Q: Which surface of the target does this minibinder cover? The target is Cmr5, a protein associated with the CRISPR type III-B/RAMP module of Clostridium, and the binder has 63 residues.

Target sequence: MYQTINIKDLKRKKASFAFNAIEYIQSSGDKKFKGYIRNIPMYIYTNGLIATIAFILKKMGTEYEREKGTDKQSYYEIGEILRDYFNKDFIEYDDKFKEKSLEDIMKELIKCDSKSYRRITLDILSILEWLVRFSDAMLEGEGESSEPI

Starting binder: YSDKFEKLLDLAEELIAKGASPEEIKEELKEILEKSDLSAEAVEKILDIIIEFVEAYQAKKSQ

Predicted complex (target, then binder):
């Protein structure tokens, strides 16, 4: 069952989550994030959510490889934003996604039935649209991604 | 913890309830956003997002 108030509250919560995430990135001075986040929705559209998470996990490297200003640090930040989103109390996904690493979230998505997987994929695309919109508004960047896929 | 964007939305809705125009709402919110480290261009884009949000809400309420 849904209500108009629930739809408004959800939209407000999503927009606020994205604003807070981008405000943090802005304060960090990351100039590569803007270009990378812009490409994530297209990667999902082309390859699916699971493949996109696997790509992000590969690109973020290990903790010791992540230095300020590196591609790896920017992809790590994208991954952490997605993981944080799965943990928000306003998100009505299965509890098995709560308090998980991004890698464990991917493992749970692999087990999902098709209907649940598609609903989650559409929701992730919607939050990414907010993230890109605030990124375009608030972040400085060169407008060119240094990333080949 | 930050609820800055939600507070801006709440203020915009309060101003609409008092009869403020979109221009008046932008001016009030602009004063708040100018206290941040955002560029003038960023502030204007954020204001446009907020106005779209509250206008969509008003259209829905009038149904």
């Amino acid at each position: 069952m849904y209500q108009t108030i629930n739809i408004k509250d959800l939209k407000r919560k999503k927009a606020s989550f994205a604003f807070n995430a981008i405000e943090y990135i802005q304060s960090s001075g990351d100039k590569k994030f803007k270009g990378y986040i812009r490409n994530i929705p297209m990667y999902i559209y082309t390859n699916g959510l699971i493949a996109t998470i696997a790509f992000i996990l590969k690109k973020m490297g290990t903790e010791y490889e992540r230095e300020k200003g590196t591609d790896k640090q920017s992809y790590y930040e994208i991954g952490e934003i997605l993981r944080d989103y799965f943990n928000k109390d306003f998100i009505e996904y299965d509890d098995k996604f709560k308090e998980k690493s991004l890698e464990d979230i991917m493992k749970e998505l692999i087990k999902c039935d098709s209907k649940s997987y598609r609903r989650i994929t559409l929701d992730i695309l919607s939050i990414l649209e907010w993230l890109v919109r605030f990124s375009d508004a608030m972040l400085e960047g060169e407008g060119e991604s240094s990333e080949p896929i | 913890y930050s609820d800055k964007f939600e507070k801006l939305l709440d203020l915009a809705e309060e101003l609409i309830a008092k009869g403020a125009s979109p221009e008046e709402i932008k001016e009030e919110l602009k004063e708040i956003l100018e206290k941040s480290d955002l560029s003038a261009e960023a502030v204007e884009k954020i204001l446009d997002i907020i106005i779209e949000f509250v206008e969509a809400y008003q259209a829905k309420k009038s149904q």

A: It covers a helical face where the target's A15, F19, W130, F134 and M138 form a hydrophobic patch, bordered by the positively charged K8, K11, R12, K13 and R133. Binder helices 1 and 3 supply most of the contacts. All structures and effects on binding here are computed predictions, not measurements.

Q: Is the K4A+F53M+K60A+S62N mutant predicted to bind more strongly or more weakly than the start?

A: Neither; about equally, so the start stays the best design so far. Alanine 4 gives up contact with target F19 and a salt bridge to E23. Methionine 53 keeps target A15 and W130 but loses K11 and R12. Positions 60 and 62 have little or no contact to lose.

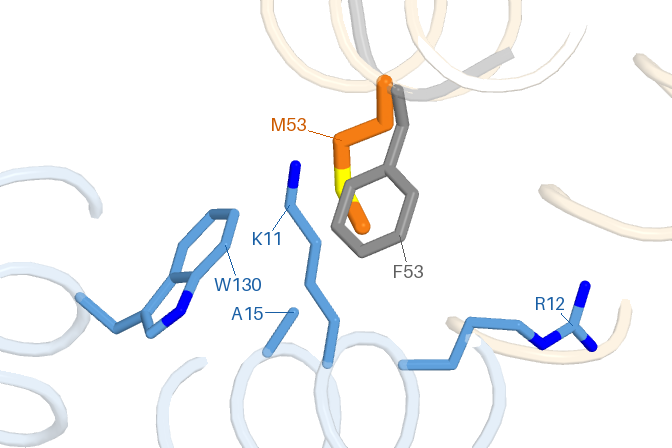
F53M beside target K11, R12, A15 and W130, with the old side chain gray, the new one orange and target residues blue. These views use one predicted model apiece and draw its polar contacts as dashes; the text follows the consensus of the predictions, so the two can differ.

Q: Does F5I+E13W+L38K bring stronger predicted binding?

A: No, predicted binding weakens sharply. Originally, F5 in helix 1 nestles against target A15, S16, F19 and F134, E13 pairs with target K8 and R12, and loop residue L38 meets target M138. The mutant cannot be placed reliably, so lost hydrophobic fit and charge pairing are only inferred causes.

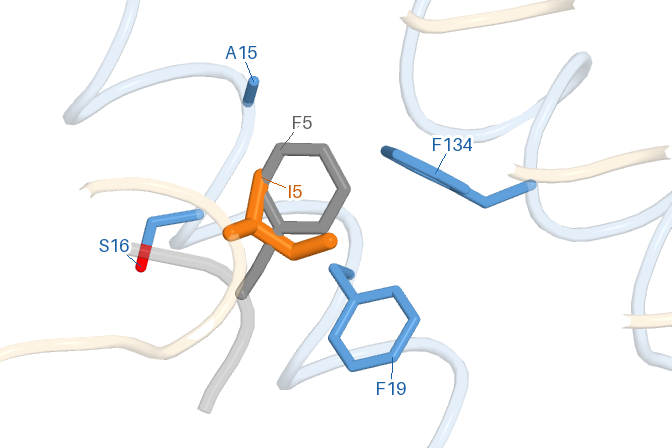
F5I beside target A15, S16, F19 and F134.

Q: Is D10L+K45D+E52A+F53L a gain or a loss?

A: A large predicted loss. It removes the acids that pair with target R12 and R133, reverses a charge beside target A137 and drops the ring at 53. No dependable complex emerges to show which matters most.

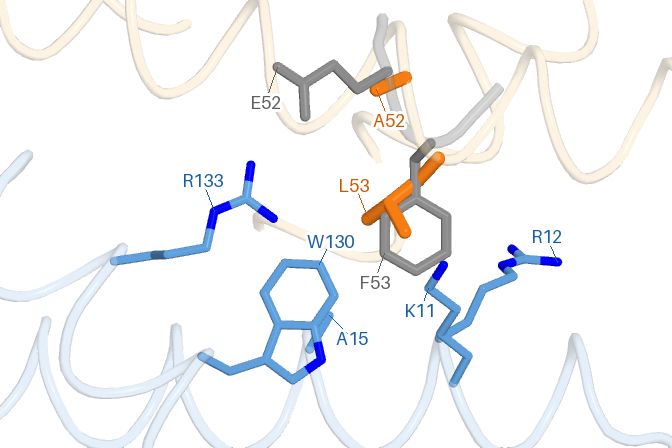
F53L and E52A among target K11, R12, A15, W130 and R133.

Q: Is D10G+L38K+K45R+I49V expected to be a poorer binder than the best design so far?

A: Yes, far poorer in the prediction, and its placement is uncertain. I49 in helix 3 normally rests against target W130, R133 and F134. Valine may underfill that site, while glycine 10 removes a salt bridge and may loosen helix 1.

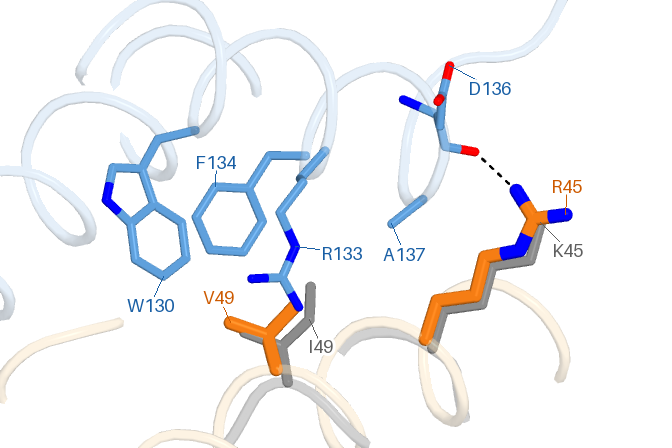
I49V and K45R near target W130, R133, F134, D136 and A137.

Q: How would E6P+D37E+I49M+F53L change engagement with the target?

A: It greatly weakens modelled engagement. Proline 6 loses the salt bridge to target K13 and may strain helix 1, and leucine 53 no longer reaches target R12 or A15. Methionine 49 keeps isoleucine's partners, and position 37 still just grazes target Q26.

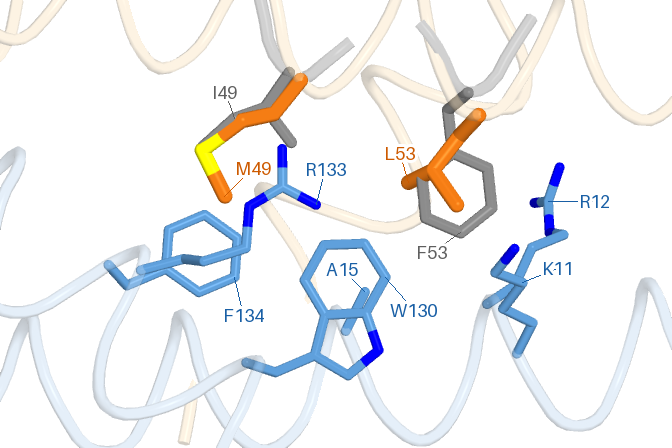
I49M and F53L with target K11, R12, A15, W130, R133 and F134.

Q: Which word fits the predicted binding of D10E+E13Y+I46L+I49Y: stronger or weaker?

A: Weaker, by a wide computed margin, with no trustworthy arrangement. Tyrosine 13 lacks the charge that suits target K8 and R12, and tyrosine 49 may fit poorly beside target W130. The milder substitutions alter side chains facing target R12 and M138.

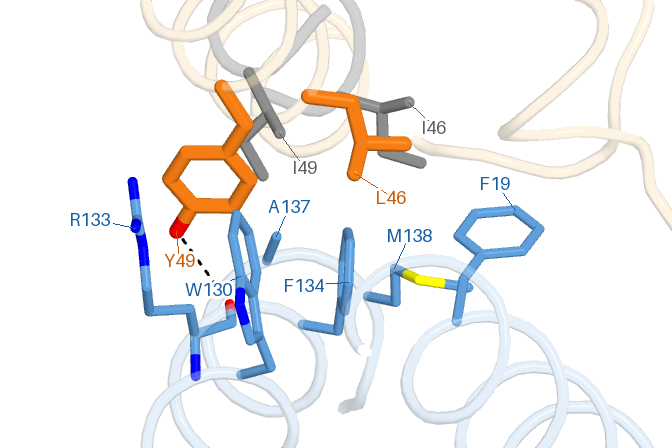
I49Y and I46L near target F19, W130, F134 and M138.

Q: Does F5L+I49Y+F53E+Y57Q improve predicted binding?

A: No, predicted binding falls steeply, and the binder shifts. Leucine 5 keeps its neighbours, but tyrosine 49 retains only target R133, and glutamate 53 puts a charge against target W130. New contacts, including glutamine 57's hydrogen bond to target K11, apparently cannot compensate.

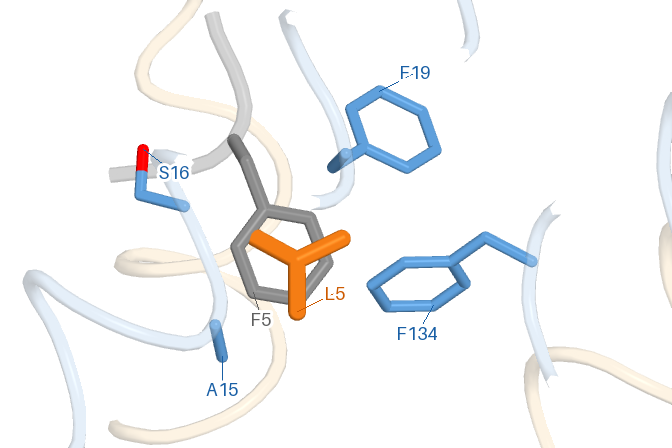
F5L against target A15, S16, F19 and F134.

Q: Would you call K4M+E13D+I49F+E52D a gain or a loss?

A: A heavy loss, as modelled. Aspartate 13 keeps its salt bridges, but aspartate 52 seems too short to reach target R133, and methionine 4 cannot pair with target E23. Phenylalanine 49 trades target W130 for A137.

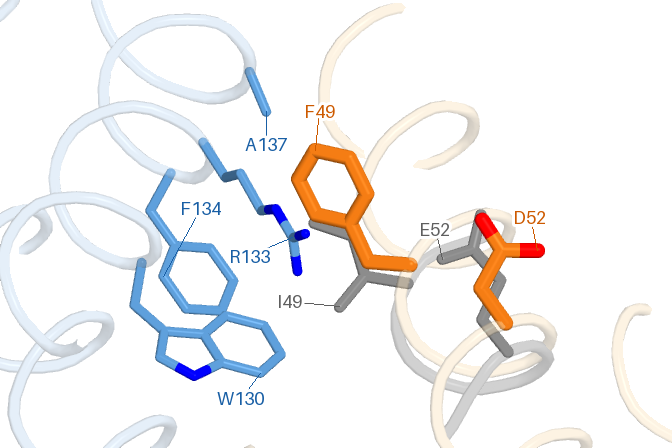
I49F and E52D beside target W130, R133, F134 and A137.

Q: Is D10Y+L38W+E52W a poorer binder in the prediction?

A: Yes, it is predicted to be much poorer. The rings at 10 and 52 still touch target R12 and R133, but without salt bridges. Tryptophan 38 leaves target M138 for F19, E23 and a hydrogen bond to Q26, while binder K4 loses target F19. Bulk seems a poor replacement for the original contacts.

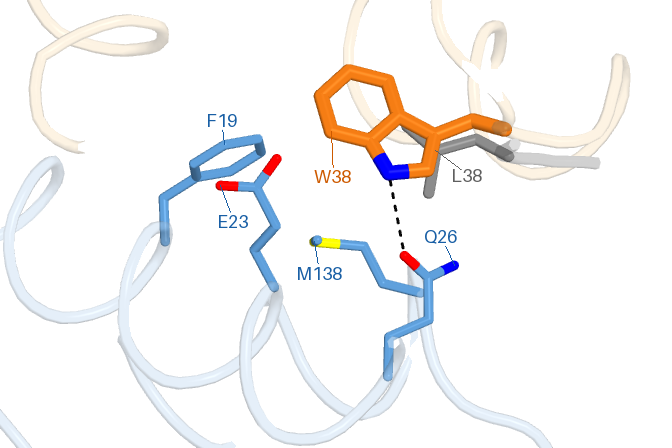
L38W with target F19, E23, Q26 and M138.

Q: What does K4M+E13Y+I46A+I49A do to engagement?

A: It severely weakens predicted engagement, leaving the binder's position unresolved. The alanines probably leave target M138, W130 and F134 poorly covered, and positions 4 and 13 lose their pairing charges.

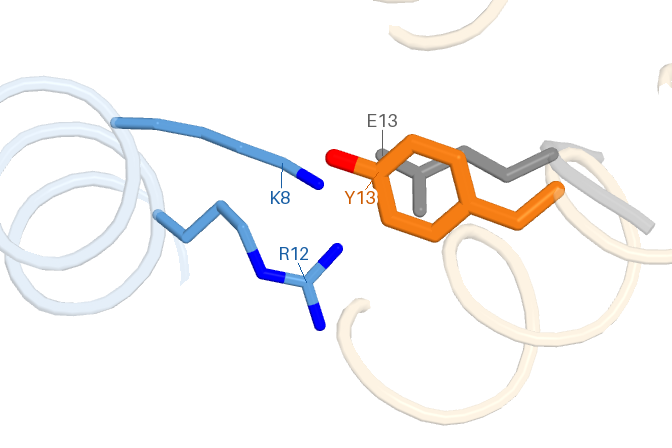
E13Y near target K8 and R12, with the mutant overlaid on the earlier design's pose.

Q: Is predicted binding stronger or weaker with E6Y+E13W+L38Y?

A: Much weaker, by computation. Aromatics replace the glutamates facing target K13, K8 and R12, and the leucine against target M138. Lost charge pairing is plausible, but there is no reliable structure to confirm it.

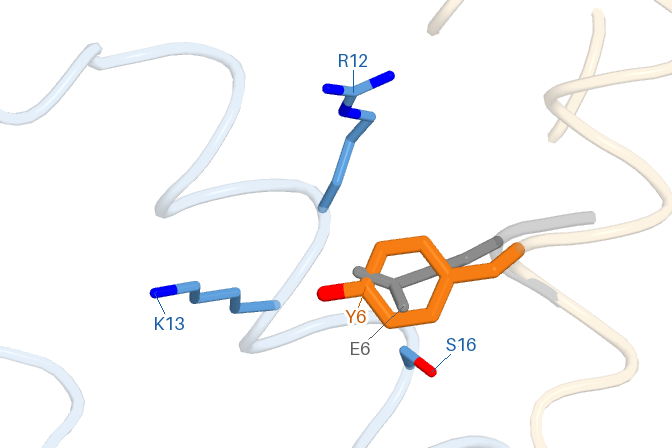
E6Y beside target R12, K13 and S16.

Q: Does K18Q+I32M+K45N+F53M bring stronger predicted binding?

A: Yes, stronger binding is predicted, and this becomes the best design so far. Asparagine 45 stays against target A137 and adds a hydrogen bond to its backbone. Methionine 53 again meets target A15 and W130, positions 18 and 32 make no lasting target contact, and binder L38 slips off target M138. The hydrogen bond may help, but no mutant isolates it.

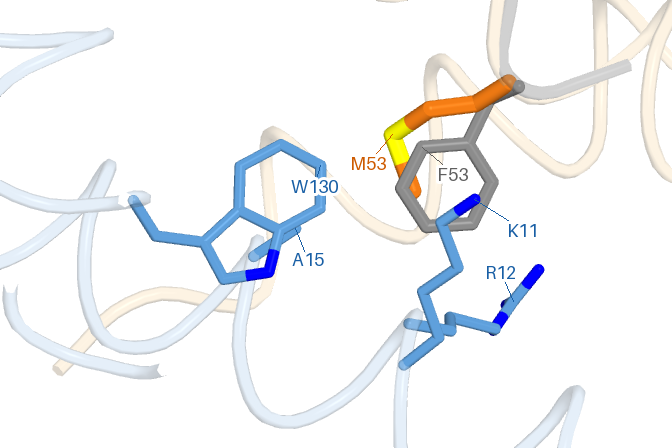
F53M among target K11, R12, A15 and W130.

Q: On that new background, is S2P+E6L+E13M+I46V a gain or a loss?

A: A large computed loss. Proline 2 loses a backbone hydrogen bond to target N20, and methionine 13 loses the salt bridge to target K8. Leucine 6 lies against target R12 and S16, valine 46 keeps target F19 and M138, and binder D3 gains a hydrogen bond to target S16.

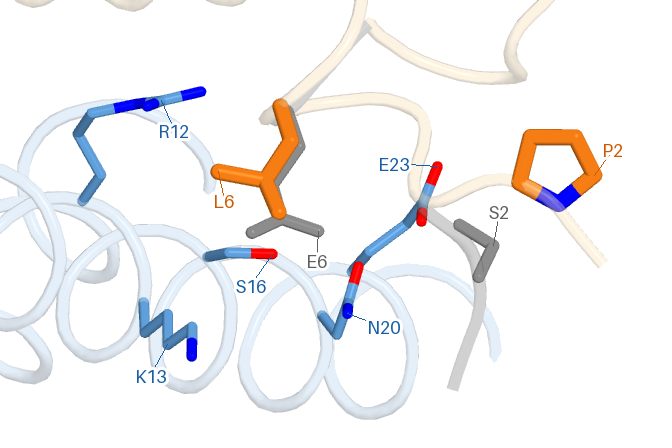
E6L and S2P near target R12, K13, S16 and N20.

Q: Is E6L+I46V+Y57F expected to bind more poorly than the best design so far?

A: No, it is predicted to bind better, and all three substitutions carry forward. Phenylalanine 57 touches target K11 and R12 as well as K8, plausibly along their hydrocarbon stems. Leucine 6 gives up the salt bridge to target K13 and a backbone hydrogen bond to R12, resting against R12 and S16. Valine 46 keeps its partners, and binder L38 regains target M138. The previous mutant shares E6L+I46V, so its loss may stem from S2P or E13M, unless Y57F makes the difference.

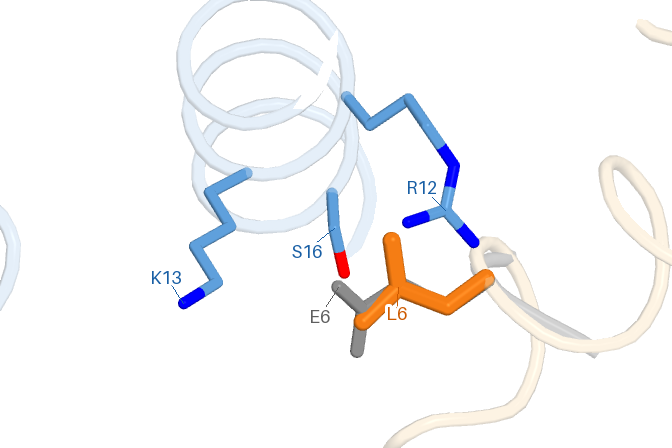
E6L against target R12, K13 and S16.

Q: How would adding Y1F+I49N+E52D change engagement?

A: Modelled engagement weakens greatly, with no settled placement. Asparagine 49 puts a polar group beside target F134, and the shorter acid may again miss target R133. Position 1, next to target N20, loses only a hydroxyl.

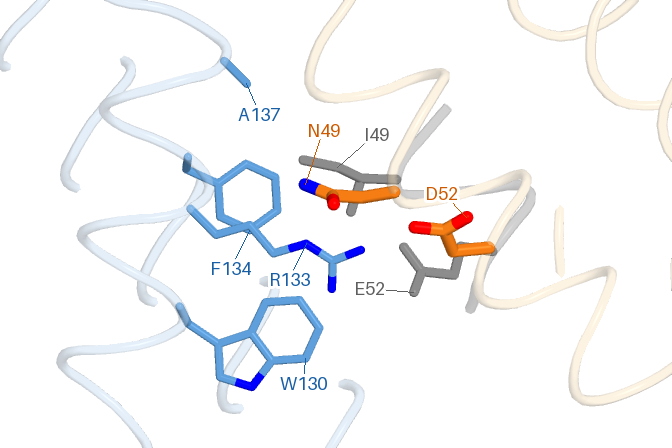
I49N and E52D near target W130, R133 and F134, with the mutant overlaid on the earlier design's pose.

Q: Stronger or weaker: what is predicted for F5L+D10E+L38E+F57I?

A: Far weaker binding is predicted. Positions 5 and 57 lose their rings, and a charge replaces the leucine beside target M138. Poorer hydrophobic packing is a reasonable guess, though the complex is too uncertain to show it.

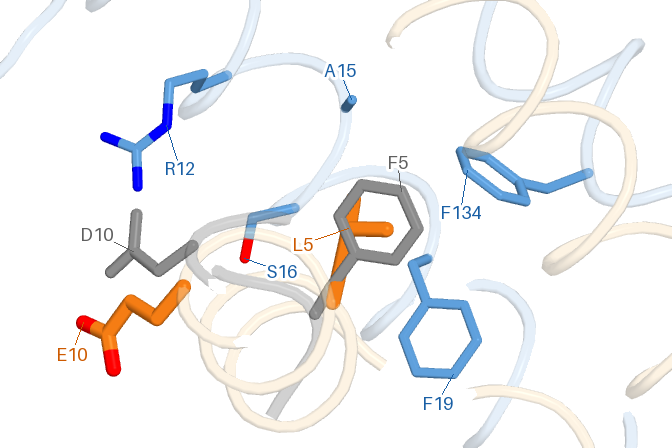
F5L and D10E near target R12, A15, F19 and F134, with the mutant superimposed on the earlier design's pose.

Q: Is I49R+M53V+F57D a gain or a loss?

A: A major predicted loss, without a credible binding position. Arginine 49 may be repelled by target R133, and valine 53 may fall short of target W130. Aspartate 57 complements the nearby positive charges but sacrifices the ring's broad surface.

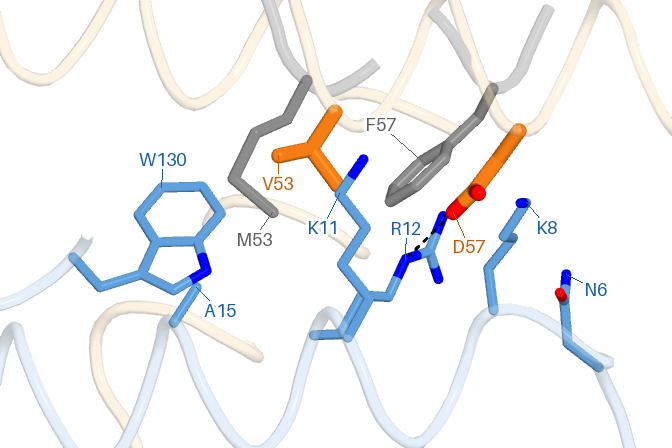
F57D and M53V among target K8, K11, R12, A15 and W130.

Q: Which design is best overall?

A: The one carrying E6L+K18Q+I32M+K45N+I46V+F53M+Y57F. It is predicted to bind far better than the start, with a confidently modelled interface.

Final binder: YSDKFLKLLDLAEELIAQGASPEEIKEELKEMLEKSDLSAEAVENVLDIIIEMVEAFQAKKSQ

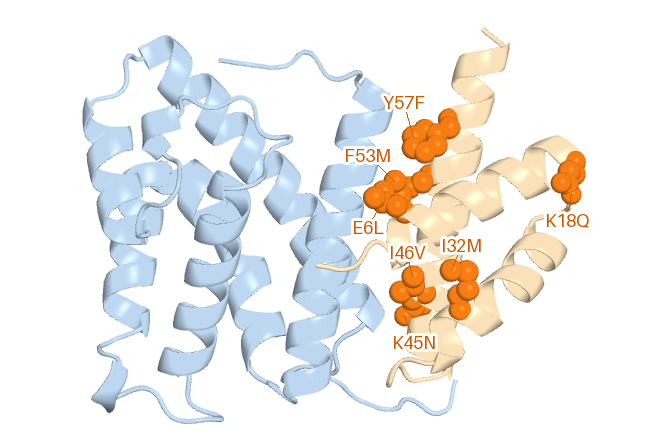
The whole final complex, with the target pale blue, the binder pale orange and side chains that differ from the start as orange spheres.

Q: What does this target want from a binder?

A: The predictions favor a closely fitted hydrophobic centre: binder F5 against target F19 and F134, I49 against target R133 and F134, M53 against target A15 and W130, and L38 and V46 over target M138. Around it, they favor acids at binder 10, 13 and 52, paired with target R12, K8 and R133 respectively, with glutamate's reach at 52. Binder L6 and F57 lie along the positively charged rim, while S2 and N45 add hydrogen bonds.

They disfavor stripping those acids, putting charges or extra bulk into the centre, and placing proline near the start of helix 1. Every mutant altering binder F5, L38 or I49 fares far worse, so those are prudent to keep, although substitutions always come in groups and each one's share remains an inference.